An arginine stands out on the target face studied here, a long, charged side chain among leucines, a methionine and a pair of tyrosines. The target was an RNA polymerase sigma factor from Streptosporangiales, possibly a single domain of it, and the binder was a 63-residue minibinder. All structures and binding effects below came from computation, not measurement.

Target sequence: MEVELLSIGEPGVRASVDVAAIFTAHQLGLVRLALMMVGDQATAEDVVQEAFARTHAGRKRLRDPDRAVAYVRSAVLNGCRSVLRRRVTAVRRAVPYEPPVWSAESAALVGEDRREVLVALRGLPRRQREALILRYYLELSDLEIAETMGIGASTARSTIARGLAALGRVLGEGGKA

Starting binder: SKKSKYLAVIAVLEYIVRTLEQGLEAAADSDSDEVEELKEEIERAKKKIAELKAELDEYLKNQ

The predicted pose of the binder on its target:
């Protein structure tokens, strides 16, 4: 009796959501999101391009524009995660890489307290950093963060809380108020 | 603690501002709506940071 596999009455027309319109409306914000994660403009642009290619390829399963935006956002995060995994592997092989946004020169220009902040943010577990950026840069709700990250809403809330607590410990112990 | 939470949120926003500023430097040659939108985002984030610092200062005075 269950016919979800055959989507009766919706024979793909809704899956043809206008990906080009989503690109036009959202590409700049998504590149900035990716930049927050990977720290390099060129890499961020590449991640977003790949995410839109995947969204286009999967558009049959995207029945409304709001779901499509969430799908693209998730694809961007997944792309960023892949980049970061490759960088961890490269570091273990003694291949140096430092994103331009977090260079020693940039930290010096903002002072020692600002450098401590940058290091603390980079030291967070990946999910905590992701959730905080989604919350404070894109101002997403707990539900929107949960959907974007593929986790439960209570998990999104606790992930944000743990991220803030971890930063608070580091900055309260070593920083000047 | 409330102080620690203020510091943490301010830190996240400072990270965001720093990253956007680096993006702005990379796009400085572009004469585009993107550059102006980025400047507005940076300004908005800096204003929020200033508000949180003022709230933290007030909280600390009342301890």
């Amino acid at each position: 009796m269950e016919v979800e596999l055959l989507s009766i009455g919706e024979p793909g027309v809704r899956a043809s959501v206008d990906v080009a319109a989503i690109f036009t409306a959202h590409q700049l914000g998504l590149v900035r999101l990716a930049l927050m994660m990977v720290g390099d403009q060129a890499t961020a642009e590449d991640v977003v391009q790949e995410a839109f290619a995947r969204t286009h390829a999967g558009r049959k399963r995207l029945r409304d524009p709001d779901r499509a935006v969430a799908y693209v956002r998730s694809a961007v995060l997944n792309g960023c995660r892949s980049v970061l995994r490759r960088r961890v592997t490269a570091v273990r092989r003694a291949v140096p890489y430092e994103p331009p946004v977090w260079s020693a020169e940039s930290a010096a220009l903002v002072g020692e307290d600002r450098r401590e902040v940058l290091v603390a943010l980079r030291g967070l577990p990946r999910r905590q950093r992701e959730a905080l950026i989604l919350r404070y840069y894109l101002e997403l709700s707990d539900l929107e963060i949960a959907e974007t990250m593929g986790i439960g809403a209570s998990t999104a809330r606790s992930t944000i809380a743990r991220g803030l607590a971890a930063l608070g410990r580091v900055l309260g112990e070593g920083g000047k108020a | 603690s409330k102080k620690s939470k203020y510091l943490a949120v301010i830190a996240v926003l400072e990270y965001i501002v720093r990253t956007l500023e680096q993006g702005l430097e990379a796009a400085a040659d572009s004469d585009s709506d993107e550059v102006e939108e980025l400047k507005e985002e940076i300004e908005r984030a800096k204003k929020k940071i200033a508000e949180l610092k003022a709230e933290l200062d007030e909280y600390l005075k009342n301890q």

At the start, the binder's first helix ran along the target's nonpolar surface, from L164 and L167 past Y136 to M36. Its second helix faced that arginine, target R32, with E37, L38 and E41. Each round edited the best design so far, called the working design. Edited positions always belong to the binder.

## Round 1

The predicted binding change for K3->H/A8->L was a large decrease. No reliable complex emerged. In the first helix, K3 had made no lasting contact, whereas A8 had rested against target L164 and L167. Leucine may have been too bulky for that close approach, though it was not tested alone.

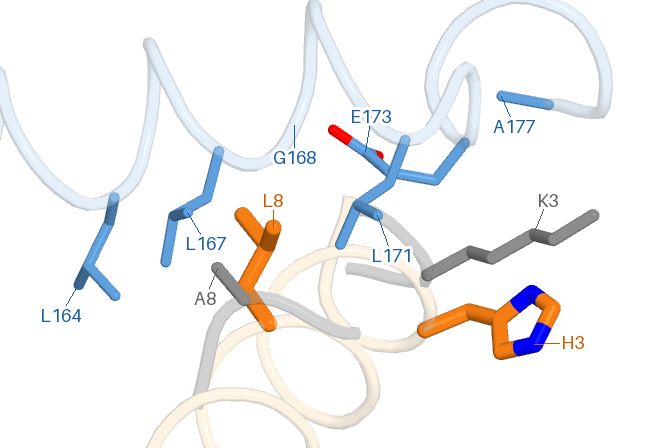
A8->L and K3->H near target L164, L167 and G168, with old side chains in gray, new ones in orange and target residues in blue. Throughout, dashed lines are the polar contacts of just the one model drawn; the discussion ignores those that don't recur across predictions.

## Round 2

For S4->Y/A8->F/L38->E, predicted binding was far lower. The binder's placement became uncertain. S4 had lain against target G168, and A8 against L164 and L167, so two aromatic rings plausibly held the helices apart. Glutamate also replaced the leucine beside target R32, with an effect that could not be separated.

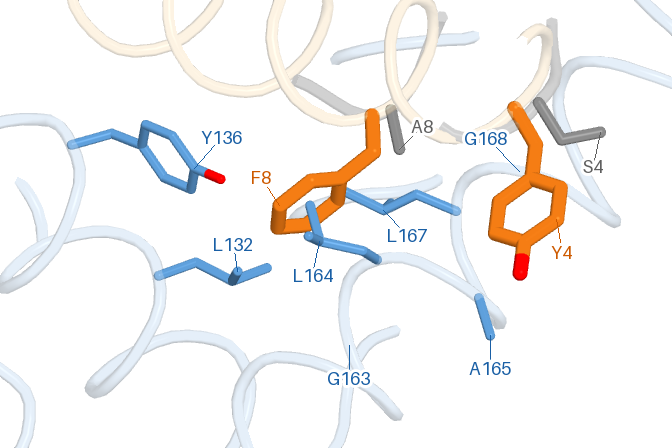
A8->F and S4->Y, overlaid on the earlier pose, near target L164, L167 and G168.

## Round 3

Introduced into this binder, T19->L/L20->S/K53->D was a major setback for predicted binding. No dependable pose remained to inspect. T19 had touched target L35 and M36, while L20 had covered R32, M36 and Y137. A small, polar serine would probably leave that patch exposed. K53, in the second helix, had no steady partner on the target.

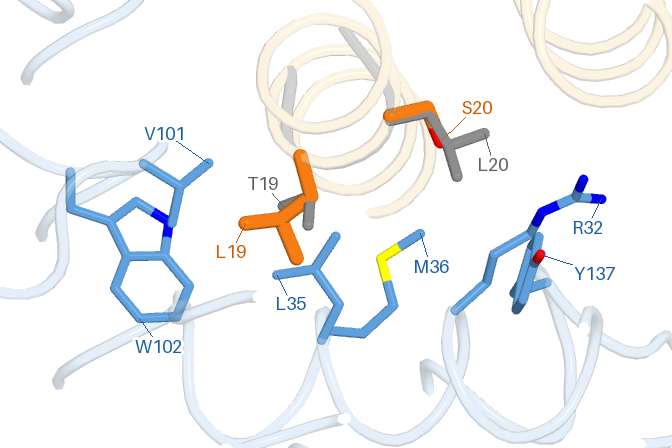
T19->L and L20->S, overlaid on the earlier pose, near target R32, L35, M36 and Y137.

## Round 4

The I16->M/Q22->E/E34->Q change seemed to hurt modelled binding badly. Methionine kept isoleucine's contacts with target M36 and Y137 but lost Y136. Position 22 traded target V101 for packing and a backbone hydrogen bond with W102, and position 34 let go of target L28. The new hydrogen bond apparently did not make up for the lost packing.

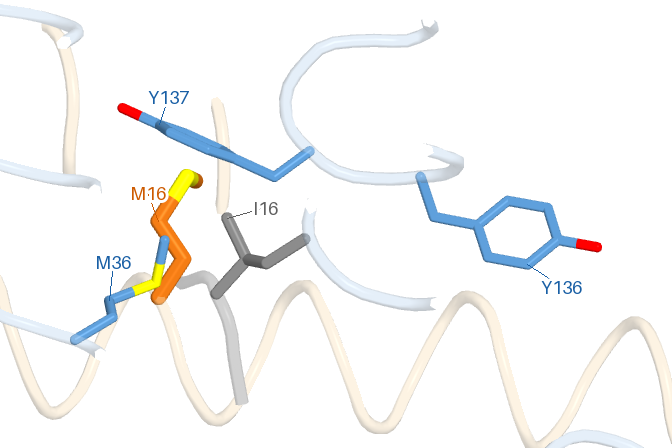
I16->M beside target M36, Y136 and Y137.

## Round 5

With E14->Q/E37->S, the binder was predicted to bind more tightly. Position 14, which had only grazed target V117, now settled against it, perhaps because a neutral amide suits a nonpolar neighbour better than a charge does. S37 replaced a salt bridge to target R32 with a hydrogen bond. Binder Y15 also gained a hydrogen bond to target W102, and binder E41 gained packing with Y137. Both edits entered the working design.

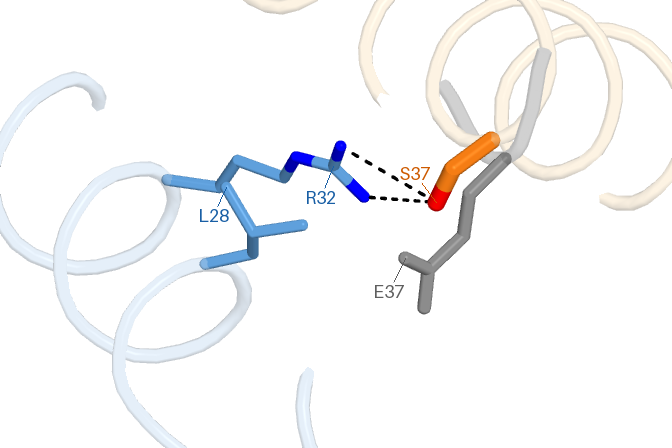
E37->S beside target L28 and R32.

## Round 6

Q14->E/G23->R/E41->K was expected to weaken the complex severely. No convincing arrangement was found. E41 had formed a salt bridge with target R32 and a hydrogen bond with Y137, so lysine probably turned attraction into repulsion. Position 14 also regained its charge, and a long arginine replaced a glycine lying near target L35 and Q41.

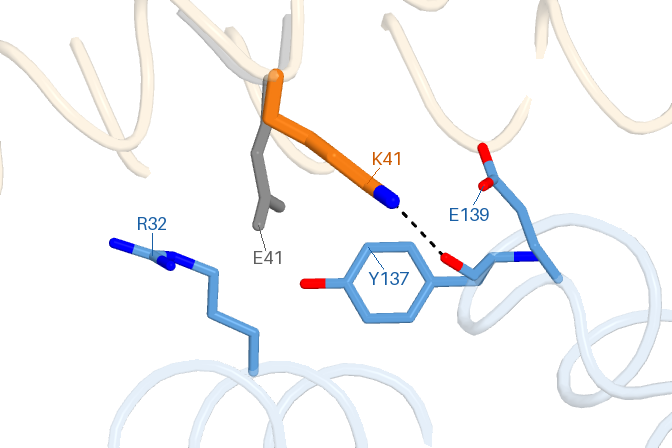
E41->K near target R32, Y137 and E139.

## Round 7

The computed binding change for Y15->E/L20->I/E41->I was a steep decrease. The complex could not be modelled with confidence. Y15 had nestled among target M36, W102, L118 and L121, a largely nonpolar setting ill suited to glutamate. Isoleucine at 41 could supply neither the salt bridge nor the hydrogen bond, and position 20 changed shape beside target R32 and M36. Any of these could have contributed.

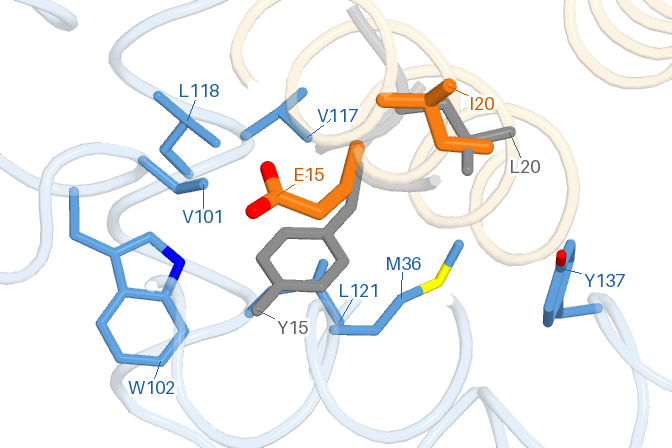
Y15->E and L20->I, overlaid on the earlier pose, near target M36, W102, L118 and L121.

## Round 8

For V9->A/R18->N/L20->F, modelled binding was much lower. Alanine at 9 still reached target Y136 but lost L164, and asparagine at 18 only brushed V110 and L118, where arginine had packed. F20 kept target R32 and M36 and added Y137. Shortening two side chains may have cost more than the ring gained, or the ring itself may have fitted poorly.

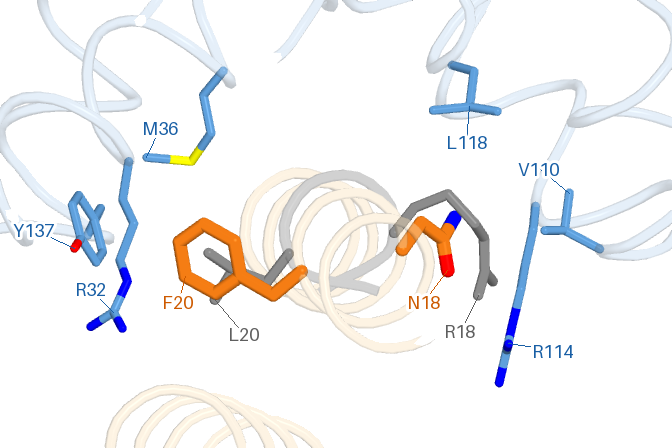
L20->F and R18->N near target R32, M36, V110, L118 and Y137.

## Round 9

In this binder, A11->V/V12->W/T19->L was a severe setback for computed binding. No trustworthy pose resulted. All three edits enlarged side chains already touching the target: A11 at V117, V12 at L132 and Y136, and T19 at L35 and M36. Crowding seemed likely, particularly from tryptophan, the largest jump in size.

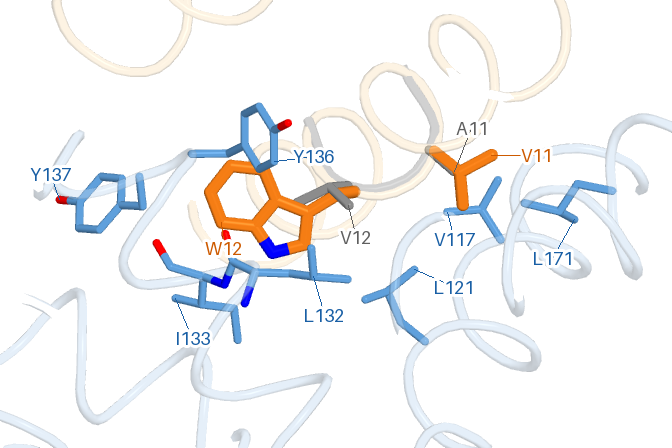
V12->W and A11->V, overlaid on the earlier pose, near target V117, L132 and Y136.

## Round 10

The Y15->F/L38->Q change seemed to hurt predicted binding. Phenylalanine kept the ring's packing and added target I133, but without a hydroxyl it lost the hydrogen bonds to W102 and the M36 backbone. Q38 stayed against target R32 and gained a hydrogen bond to it, while binder R18 slipped off L118. The missing hydroxyl was a plausible cause, though not an isolated one.

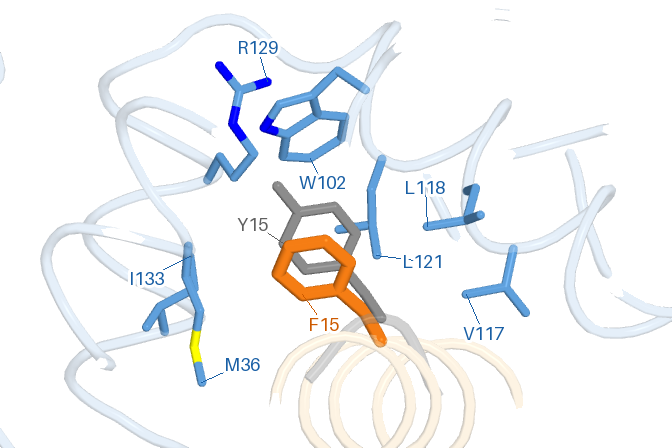
Y15->F among target M36, W102, L118, L121 and I133.

## Round 11

With V12->D/L20->W, the binder appeared in the prediction to bind far less tightly. Its position on the target was unresolved. Aspartate put a charge where valine had met target L132 and Y136, and burying a charge without a partner is costly. Tryptophan may also have overfilled leucine's space beside target R32 and M36.

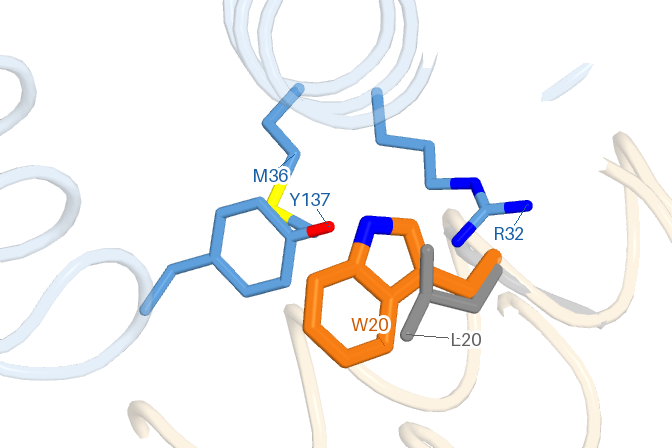
L20->W, overlaid on the earlier pose, near target R32, M36 and Y137.

## Round 12

R18->I/T19->M/G23->A was expected to strengthen the complex. Isoleucine at 18 gave up target V110, kept L118 and added R114 and V117. It probably suited this patch by offering nonpolar surface without a positive charge near R114. M19 retained target L35 and M36, and A23 remained at the fringe of L35 and Q41, where alanine may have steadied the helix. Binder A11 lost its packing with V117, and E41 its packing with R32, though the salt bridge stayed. All three edits joined the working design.

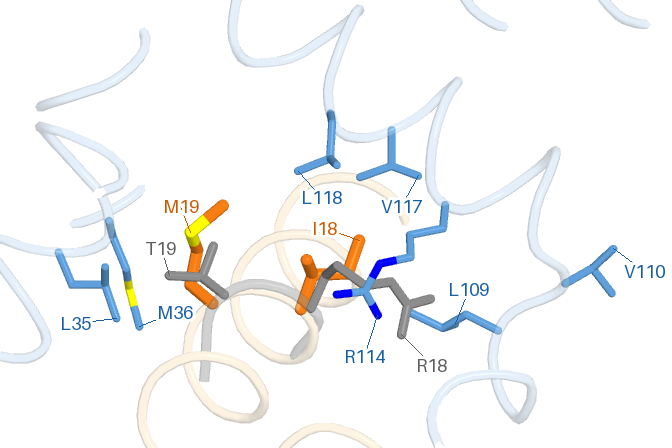
R18->I and T19->M near target L35, M36, R114, V117 and L118.

## Round 13

The predicted binding change for L13->I/Y15->G/L38->Y was a decrease. Glycine gave up tyrosine's hydrogen bond to the target M36 backbone and scarcely reached L118 and L121, probably leaving a cavity. I13 came to rest on target Y136 and Y38 kept R32, but binder S4 and Q14 lost their contacts.

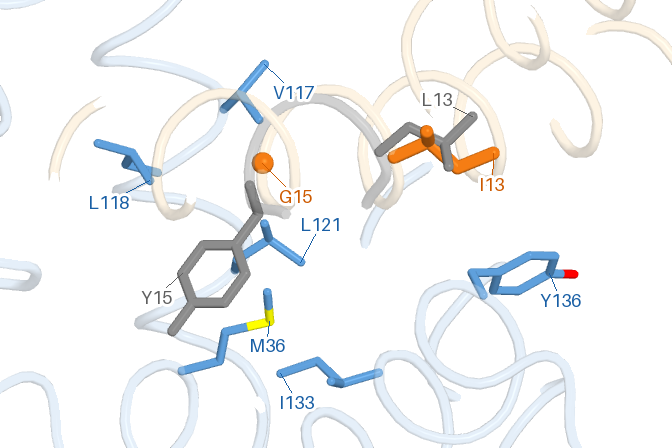
Y15->G and L13->I near target M36, L118, L121 and Y136.

## Round 14

For I18->G/L38->P, computed binding was lower. Glycine lost isoleucine's packing with target V117 and L118 and only skimmed R114, although binder A11 regained V117. Proline still touched target R32. Both new residues tend to destabilize helices, which may have added to the cost.

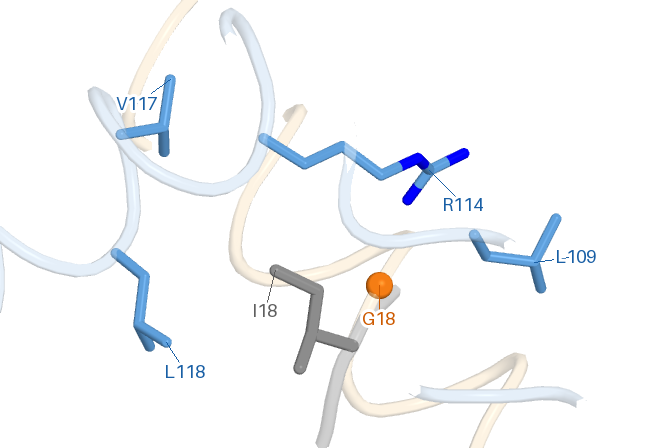
I18->G near target R114, V117 and L118.

## Round 15

Introduced into the working design, M19->A/L38->I was a roughly neutral change for predicted binding. Alanine still met target L35 and M36 and also touched W102, while isoleucine took over leucine's contact with R32. Position 19 apparently did not need a long side chain. Neither edit was kept.

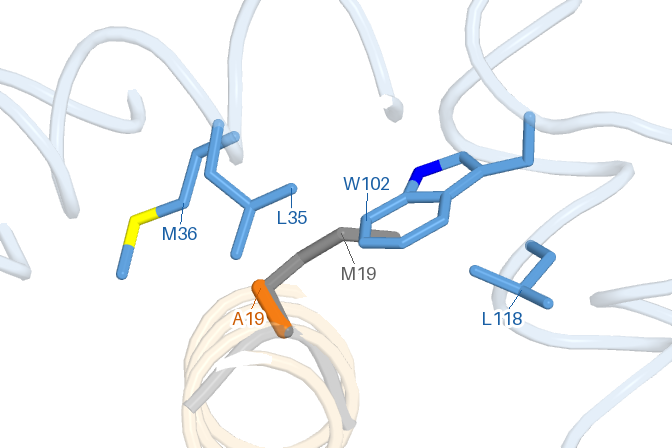
M19->A near target L35, M36 and W102.

## Round 16

The A8->E/L20->Q/A26->L change seemed to hurt modelled binding greatly. E8 lost target L167, touched G168 and brought its negative charge close to E173. Q20 kept only M36, losing R32 and Y137, and L26 drew away from target Q41. Binder S4, Y15 and I18 each lost some packing, while E34 and E41 gained contacts with R32. Repulsion and polar groups in nonpolar sites were the likely costs.

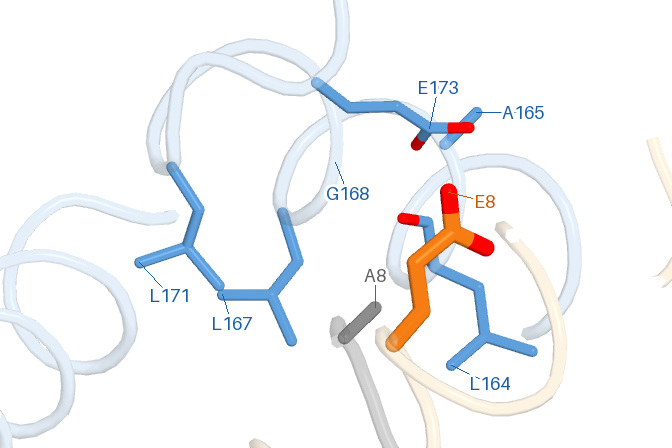
A8->E near target L164, L167, G168 and E173.

## Round 17

With L7->E/V9->I/A26->L, the binder was predicted to bind about as tightly. I9 preserved valine's contacts with target Y136 and L164, L26 lay against Q41 as alanine had, and position 7 stayed at the edge near L171. A new salt bridge between binder K48 and target E139 brought no net gain. The working design stayed as it was.

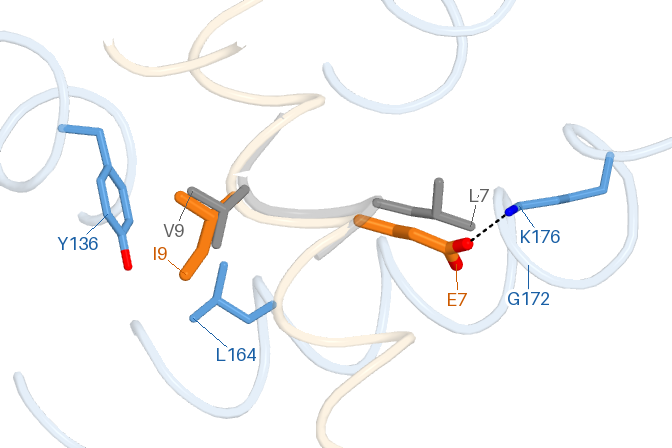
V9->I and L7->E near target Y136, L164 and G172.

## Round 18

Y15->M/I18->W was expected to weaken the complex. Methionine reached target L121 and I133 but lost L118 and both the packing and the hydrogen bond with M36. Tryptophan kept R114 and V117 but also missed L118. Binder A11 replaced Q14 against V117. Leaving L118 uncovered and the M36 backbone unpaired plausibly explained the decline.

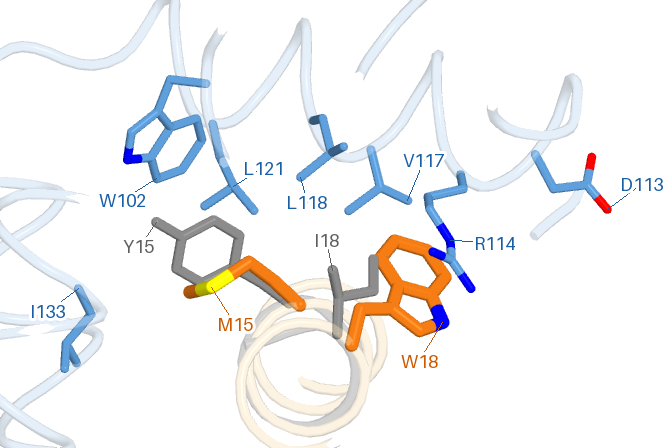
Y15->M and I18->W near target R114, V117, L118 and L121.

## What this target wants

The best design came from round 12 and carried E14->Q/R18->I/T19->M/G23->A/E37->S. It had a confidently modelled interface and was predicted to bind better than the start.

Final binder: SKKSKYLAVIAVLQYIVIMLEQALEAAADSDSDEVESLKEEIERAKKKIAELKAELDEYLKNQ

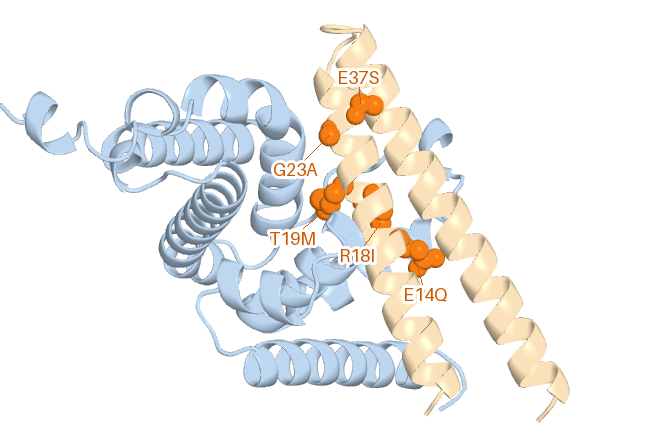
The final complex, with the target in pale blue, the binder in pale orange and side chains that differ from the start as orange spheres.

The predictions favored a first helix with closely fitted side chains: alanine at 8 against target L164 and L167, valine or isoleucine at 9, valine at 12 against L132 and Y136, isoleucine at 16, and leucine at 20 over R32, M36 and Y137. They favored tyrosine at 15, which combined ring packing with a hydrogen bond to the M36 backbone, along with neutral glutamine at 14 and isoleucine at 18 beside V117 and L118. Methionine or alanine served at 19.

On the second helix, they favored glutamate at 41 to pair with target R32 and Y137, serine at 37, and leucine or isoleucine at 38. They disfavored extra bulk or charge at 8 and 12, removal of the charge at 41, and every replacement tried at 15 and 20. Because edits always came in groups, each single-position preference remained an inference.